# Substitutions in a nanobody against an ArsR family regulator

A tyrosine projects from a helix of the target, an ArsR family transcriptional regulator from Halobacteria. The starting nanobody meets it with CDR2, while CDR3 lies along the target's acidic, proline-containing tail. All structures and outcomes here are predictions from a structural model, unverified by measurement.

Target sequence: MSTTEPDAELDGDSKTDDRGDGGDEWDRESGLSELPPSAKLVYKVLEYEAPLTQEGIAAESRLCSRTVRYALGKLEEQDLISSRACLEDARQSKYQLVDPETP

Starting nanobody: EVQLLESGGGLVQPGGSLRLSCAASGRTSRIKLAGWFRQAPGKGREFVATIHVFGGRTYYGDSVKGRFTISRDNSKNTAYLQMNSLRAEDTAVYYCAAAPSARITVGIPSQWNYWGQGTQVTVSS

Predicted structure:
Amino acid sequence: MSTTEPDAELDGDSKTDDRGDGGDEWDRESGLSELPPSAKLVYKVLEYEAPLTQEGIAAESRLCSRTVRYALGKLEEQDLISSRACLEDARQSKYQLVDPETP
Amino acid sequence: EVQLLESGGGLVQPGGSLRLSCAASGRTSRIKLAGWFRQAPGKGREFVATIHVFGGRTYYGDSVKGRFTISRDNSKNTAYLQMNSLRAEDTAVYYCAAAPSARITVGIPSQWNYWGQGTQVTVSS
Repeated sequence: MSTTEPDAELDGDSKTDDRGDGGDEWDRESGLSELPPSAKLVYKVLEYEAPLTQEGIAAESRLCSRTVRYALGKLEEQDLISSRACLEDARQSKYQLVDPETP
Repeated sequence: EVQLLESGGGLVQPGGSLRLSCAASGRTSRIKLAGWFRQAPGKGREFVATIHVFGGRTYYGDSVKGRFTISRDNSKNTAYLQMNSLRAEDTAVYYCAAAPSARITVGIPSQWNYWGQGTQVTVSS
């Protein structure tokens, strides 16, 4: 009689995760690797379509409004977006990426 | 703490090309912008180019648009400045700079937190 369990242990006791040549170190970018997929999508939407309201982001991303709010919260934590009140409806905000000012 | 190390400077003929490198080490995960300034003799530091580390958007000073290209290599924590169609007025010490916030005005050197030592670029006939 043999009792076989699936081996679920990943043997990652080696600390040297070295590919030897040209791994993607900058893909460890803070923010990108830590962001949920919805936040990455919203960031991309804003990159091309900003400024947008939450409703506009939902339309462009096809995410529901709760997911959009969650994603914006994650992006705000990383200081990747900014917002300002809509002129026609101050209860709404328009969102855009944080960019430096140029001369 | 972030350390920046430039390389790739040198002497080049007008119309030639050079590629500068800026290798970053230390707490690079906090950097939002990497960029280049230059300082010609007797002049202040002039903004050349910057790249947003997140997303890769680029911005250029007017005097170099169309001739210089800033880029980054994620695997090496390195930013590059490809300089084409070089002119005598491009002669300067080129400095790599980095900032932990993109909420800055790029042309104000005091708003950049980390600086390299500089590399000389000389364009001469």

Residues are numbered sequentially along each chain, without an antibody scheme. Every substitution is made in the incumbent, the best binder so far.

1. Binder His52 only grazes the target, while Val106 rests on target Pro100 and Thr102. Do H52F and V106L strengthen binding? Yes, predicted binding strengthens, and both are carried forward. Phe52 and Leu106 each sit against target Pro100. Nonpolar cover for the proline ring probably helps, though neither substitution can take sole credit.

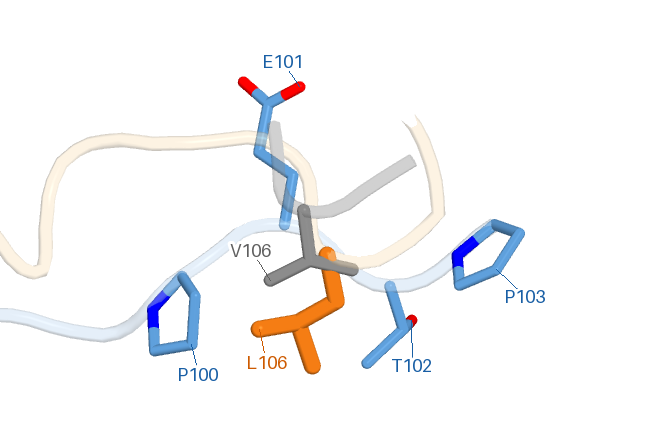
V106L beside target Pro100 to Pro103, with the old side chain gray, the new one orange and target residues blue. In every panel, a dashed line is a polar contact in that particular model; some don't hold up in repeat predictions, and the text doesn't count them.

2. Binder Ile104 shares a backbone hydrogen bond with target Glu101, which Thr105 also touches and hydrogen-bonds. How do I104N and T105S look for binding? Poor; predicted binding deteriorates sharply. No reliable pose emerges, so contacts cannot explain the loss. Removing β-branched side chains may loosen this stretch of CDR3.

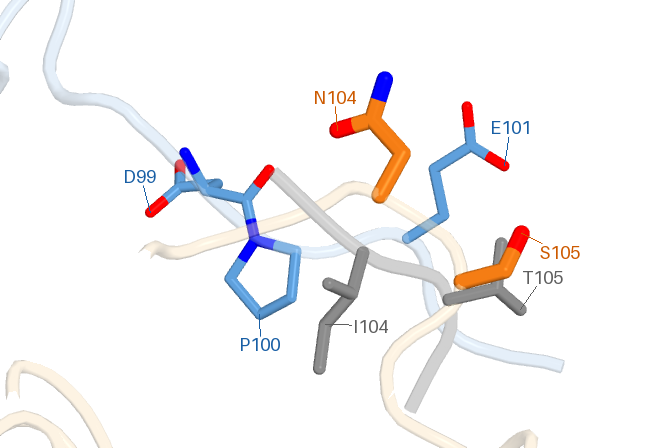
I104N and T105S, overlaid on the incumbent's pose near target Asp99, Pro100 and Glu101.

3. Binder Ala34 touches target Trp26, while Tyr59 hydrogen-bonds to target Asp99 and lies against Pro100 and Thr102. What's the verdict on A34Y with Y59L? Unfavorable: much weaker predicted binding. The binder cannot be placed with confidence. Crowding at position 34 or loss of the tyrosine's contacts at 59 could be responsible.

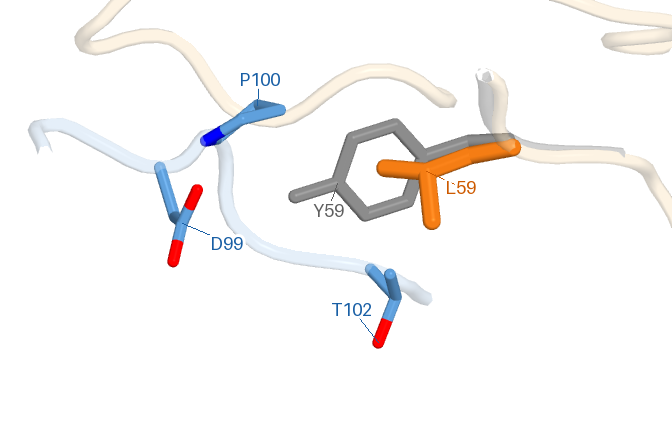
Y59L, overlaid on the incumbent's pose near target Asp99, Pro100 and Thr102.

4. Binder Gly55 just brushes target Tyr43. Is G55A likely to gain or lose affinity? It is predicted to lose a great deal, and its pose is uncertain. Glycine may allow a backbone turn or a close approach that even a methyl group obstructs.

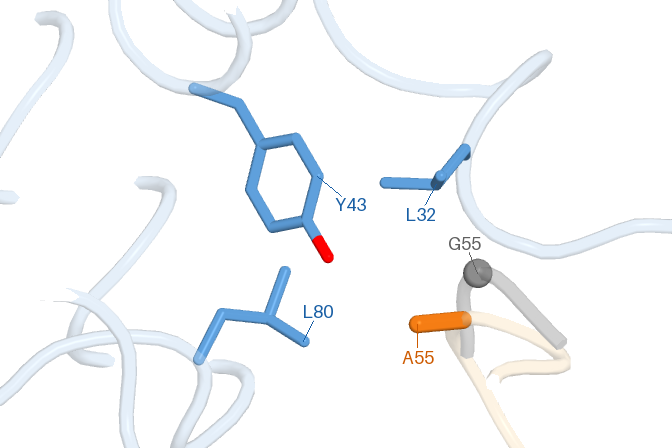
G55A with target Leu32, Tyr43 and Leu80.

5. Consider F52P and T105V, where binder Phe52 covers target Pro100 and Thr105 hydrogen-bonds to target Glu101. Do they raise, lower or preserve binding? They greatly lower predicted binding, leaving no dependable pose. Proline could distort CDR2, and valine lacks threonine's hydroxyl, but the effects cannot be separated.

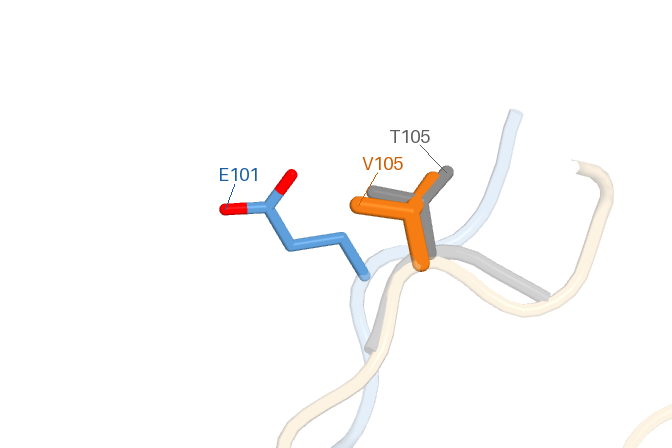
T105V, overlaid on the incumbent's pose beside target Glu101.

6. Binder Arg30 has no lasting target contact, while Leu106 rests on target Pro100. Would the R30S, L106V variant bind better or worse than the incumbent? Far worse, by prediction. Ser30 skims target Gly31, and Val106 regains target Thr102, but binder Ser29 loses target Glu29 and binder Arg57 slips off target Glu47. Either substitution may disturb how the loops sit.

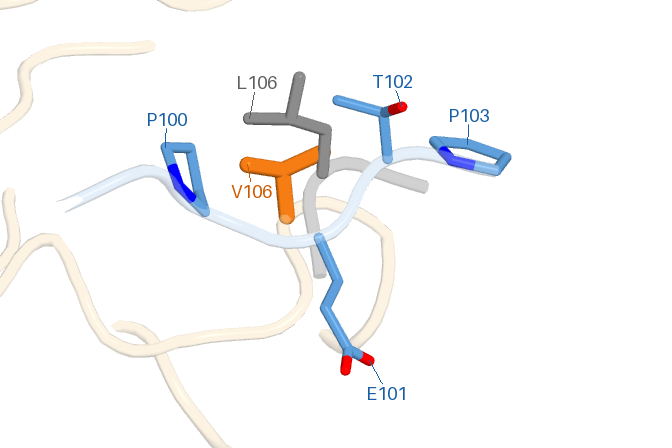
L106V beside target Pro100 to Pro103.

7. Besides touching target Pro100, binder Leu106 pairs its backbone with that of target Glu101. Does L106N strengthen binding? No, computed binding gets much weaker. Asn106 still touches the proline, but its backbone bond moves from Glu101 to Pro100, and binder Thr105 loses its hydrogen bond to Glu101. This lone substitution suggests that leucine seats the tail better than a polar amide does.

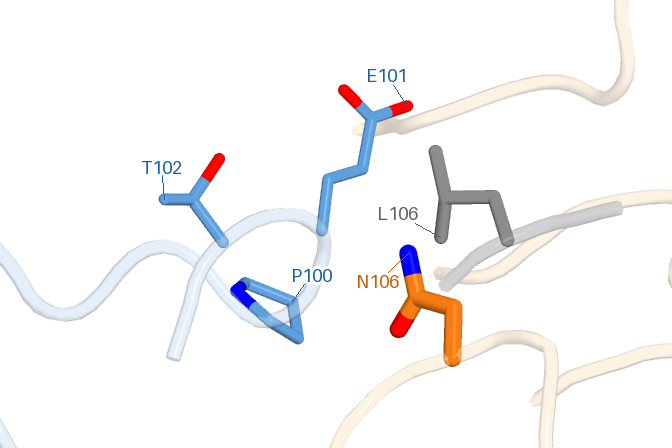
L106N with target Pro100, Glu101 and Thr102.

8. Binder Ile104 bonds to the backbone of target Glu101, and Gly107 scarcely reaches target Pro103. How do I104L and G107Y look? Poor; modelled binding deteriorates. Leu104 keeps the backbone bond and Tyr107 lies against target Thr102 and Pro103, so the contacts do not explain the decline. The cost may lie in loop shape.

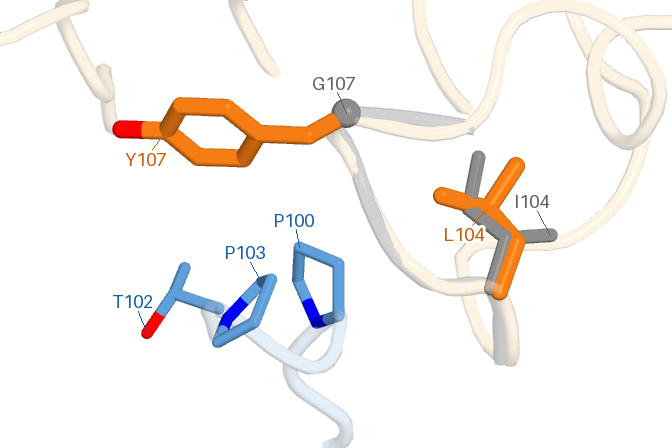
I104L and G107Y near target Pro100, Thr102 and Pro103, with the earlier binder overlaid on the new pose.

9. Binder Phe54 nestles among target Leu32, Leu35, Tyr43 and Leu80, while Leu106 meets target Pro100. What's the verdict on F54Y with L106W? Unfavorable: far weaker predicted binding. The pose shifts, Tyr54 retains only Leu80, and Trp106 stays on the proline but loses the backbone bond to target Glu101. A hydroxyl in a largely nonpolar patch, or an oversized ring at the tail, may displace the binder.

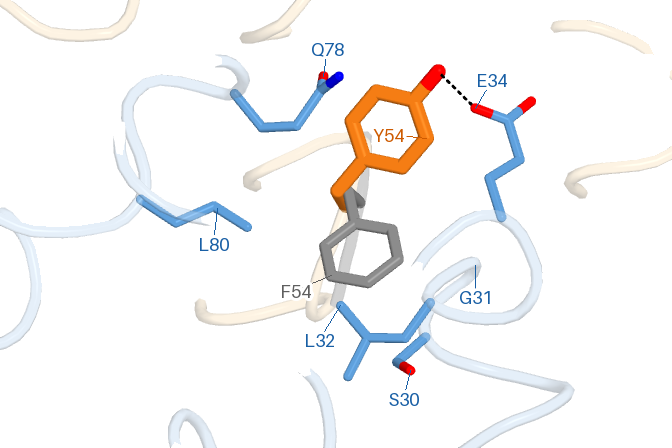
F54Y near target Leu32, Gln78 and Leu80, with the earlier binder overlaid on the new pose.

10. Binder Arg57 forms a salt bridge with target Asp99, hydrogen-bonds to Tyr43 and the Val98 backbone, and touches Glu47 and Leu97. Is R57H likely to gain or lose affinity? A large loss is predicted. His57 touches target Tyr43 and hydrogen-bonds to Glu47 but lets go of the tail. Shorter and mostly uncharged, histidine apparently cannot span helix and tail.

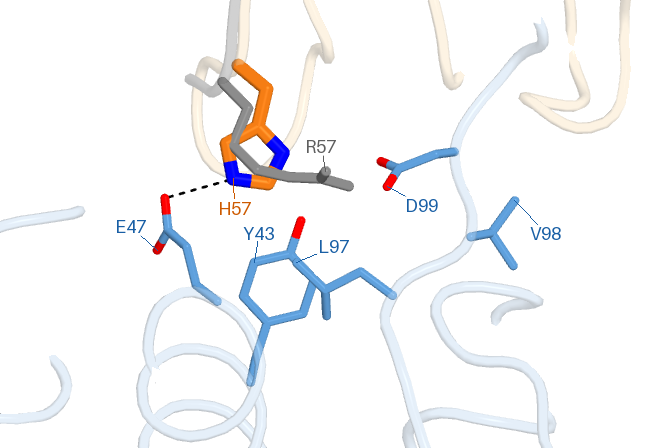
R57H with target Tyr43, Glu47 and Leu97 to Asp99.

11. Consider A102L, where binder Ala102 only skims target Val98, Asp99 and Pro100. Does it raise, lower or preserve binding? It raises predicted binding and joins the incumbent. Leu102 settles against target Val98. This hydrophobic contact seems to outweigh the hydrogen bonds lost from binder Ser29 and Tyr59.

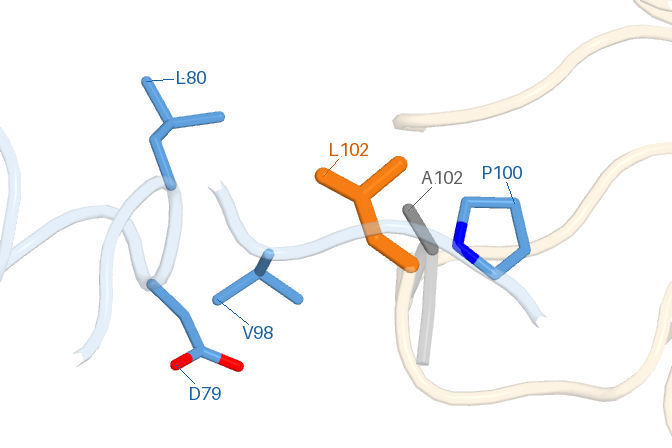
A102L near target Asp79, Leu80, Val98 and Pro100, with the earlier binder overlaid on the new pose.

12. Binder Phe54 now contacts target Leu32, Leu35, Lys40, Tyr43 and Leu80, while Ile108 has no steady partner. Would the F54L, I108N variant bind better or worse? Better, by prediction, and both substitutions are kept. Leu54 retains only Tyr43, and Asn108 has no steady partner either. The pose shifts, giving binder Ser29 a backbone bond with target Leu32 and binder Arg57 a salt bridge with target Glu47. A smaller residue at 54 may permit this reseating, but its effect is not isolated.

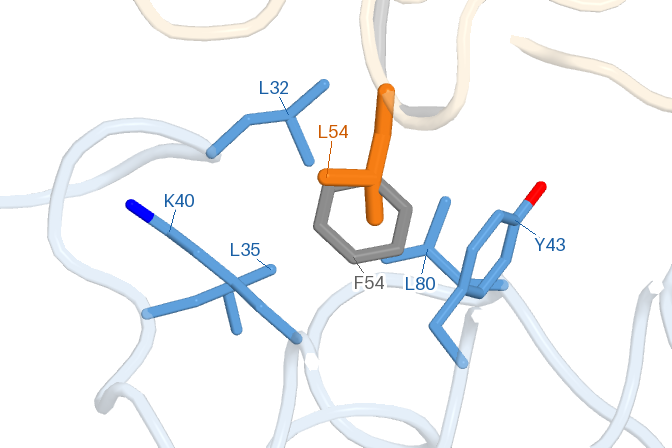
F54L among target Leu32, Leu35, Lys40, Tyr43 and Leu80, with the earlier binder overlaid on the new pose.

13. Binder Leu33 grazes target Pro100, while Leu106 lies against target Pro100 and Pro103. Do L33H and L106Q strengthen binding? No, predicted binding gets much weaker, with no trustworthy pose. Glutamine may suit the prolines poorly, as asparagine seems to, although His33 could also contribute.

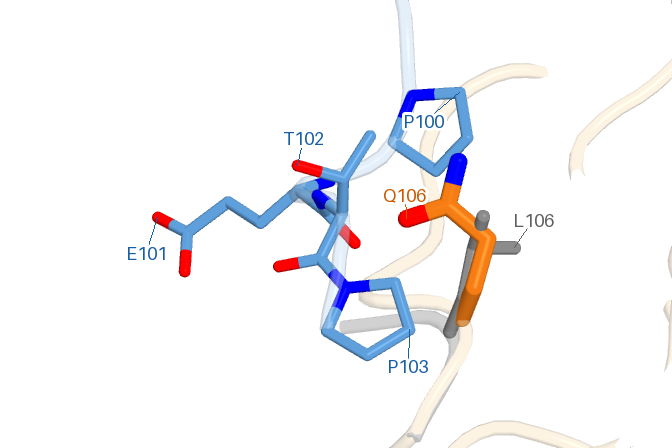
L106Q, overlaid on the incumbent's pose beside target Pro100 to Pro103.

14. Binder Arg27 lacks a steady target contact, and Ile104 holds its backbone bond with target Glu101. How do R27F and I104V look? Poor; computed binding deteriorates. Phe27 merely brushes target Trp26 and Glu29, and Val104 keeps the bond, so the contacts offer no clear cause.

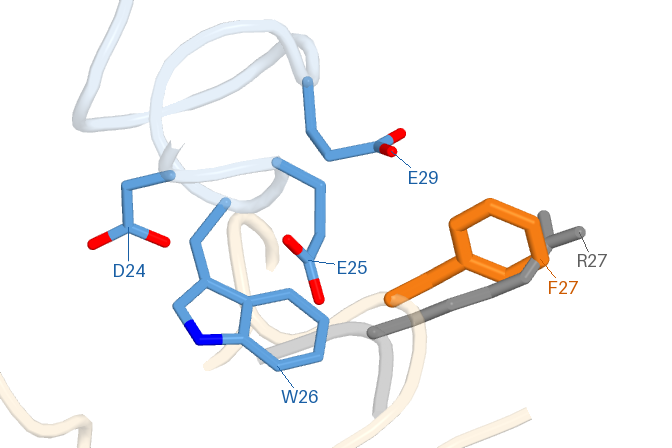
R27F with target Asp24, Glu25, Trp26 and Glu29.

15. Binder Arg27, in CDR1, still has no regular partner on the target. What's the verdict on R27P? Indifferent: no real predicted change, so the incumbent stays. Pro27 grazes target Glu29, and contacts gained elsewhere with target Glu25 and Trp26 may offset those lost with Pro103. This tolerance hints, without proof, that I104V causes the previous round's decline.

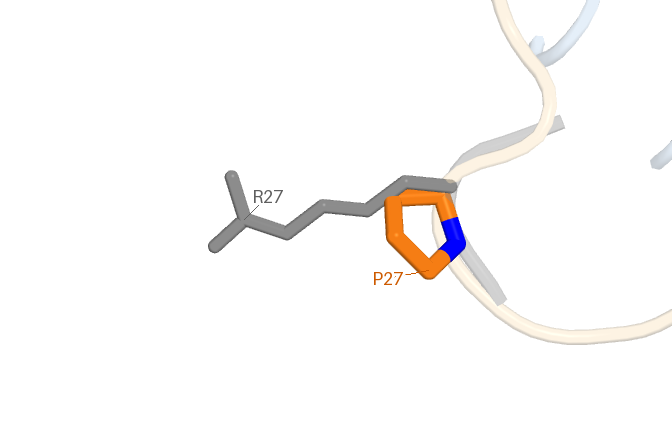
R27P, with the earlier binder overlaid on the new pose and no target residue close enough to draw.

16. Binder Leu54 leans on target Tyr43, and Ile104 bonds to the backbone of target Glu101. Is the L54K, I104L variant likely to gain or lose affinity? It is expected to lose heavily, and no convincing pose is found. A charge beside the nonpolar patch and target Lys40 may be costly, as may reshaping position 104.

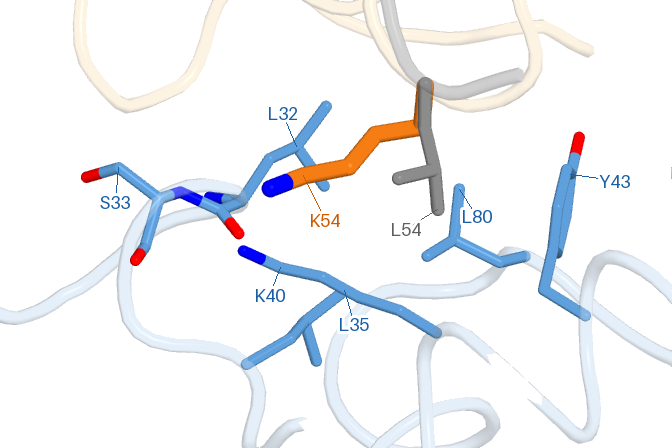
L54K, overlaid on the incumbent's pose near target Leu32, Leu35, Lys40, Tyr43 and Leu80.

The best design comes from round 12 and carries H52F, F54L, A102L, V106L and I108N. It is predicted to bind far better than the starting nanobody, with a confidently modelled interface.

Final nanobody: EVQLLESGGGLVQPGGSLRLSCAASGRTSRIKLAGWFRQAPGKGREFVATIFVLGGRTYYGDSVKGRFTISRDNSKNTAYLQMNSLRAEDTAVYYCAAAPSLRITLGNPSQWNYWGQGTQVTVSS

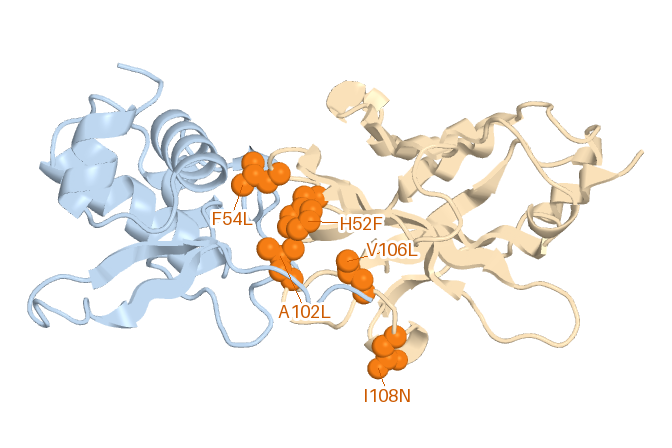
The whole final complex, with the target pale blue, the binder pale orange and side chains that differ from the start as orange spheres.

Along the target's tail, the predictions favor nonpolar cover: binder Phe52 on target Pro100, Leu102 on target Val98, and Leu106 on target Pro100 and Pro103. They also favor keeping binder Ile104 and Thr105, which join Leu106 in hydrogen-bonding to target Glu101. Every variant altering 104 or 105 fares worse, though always with a second substitution present.

At the target's helices, the favored design places binder Leu54 on target Tyr43, keeps Gly55, and uses the long, positive Arg57 to bridge target Glu47 and Asp99. Binder Lys32 meets target Gln78 and binder Arg103 pairs with target Asp79, although neither is tested.

The clearest things to avoid in the binder are alanine at 55, histidine at 57 and asparagine at 106. Paired substitutions also argue, less firmly, against polar or very bulky residues at 54 and 106, where the predictions favor a medium-sized hydrophobic side chain.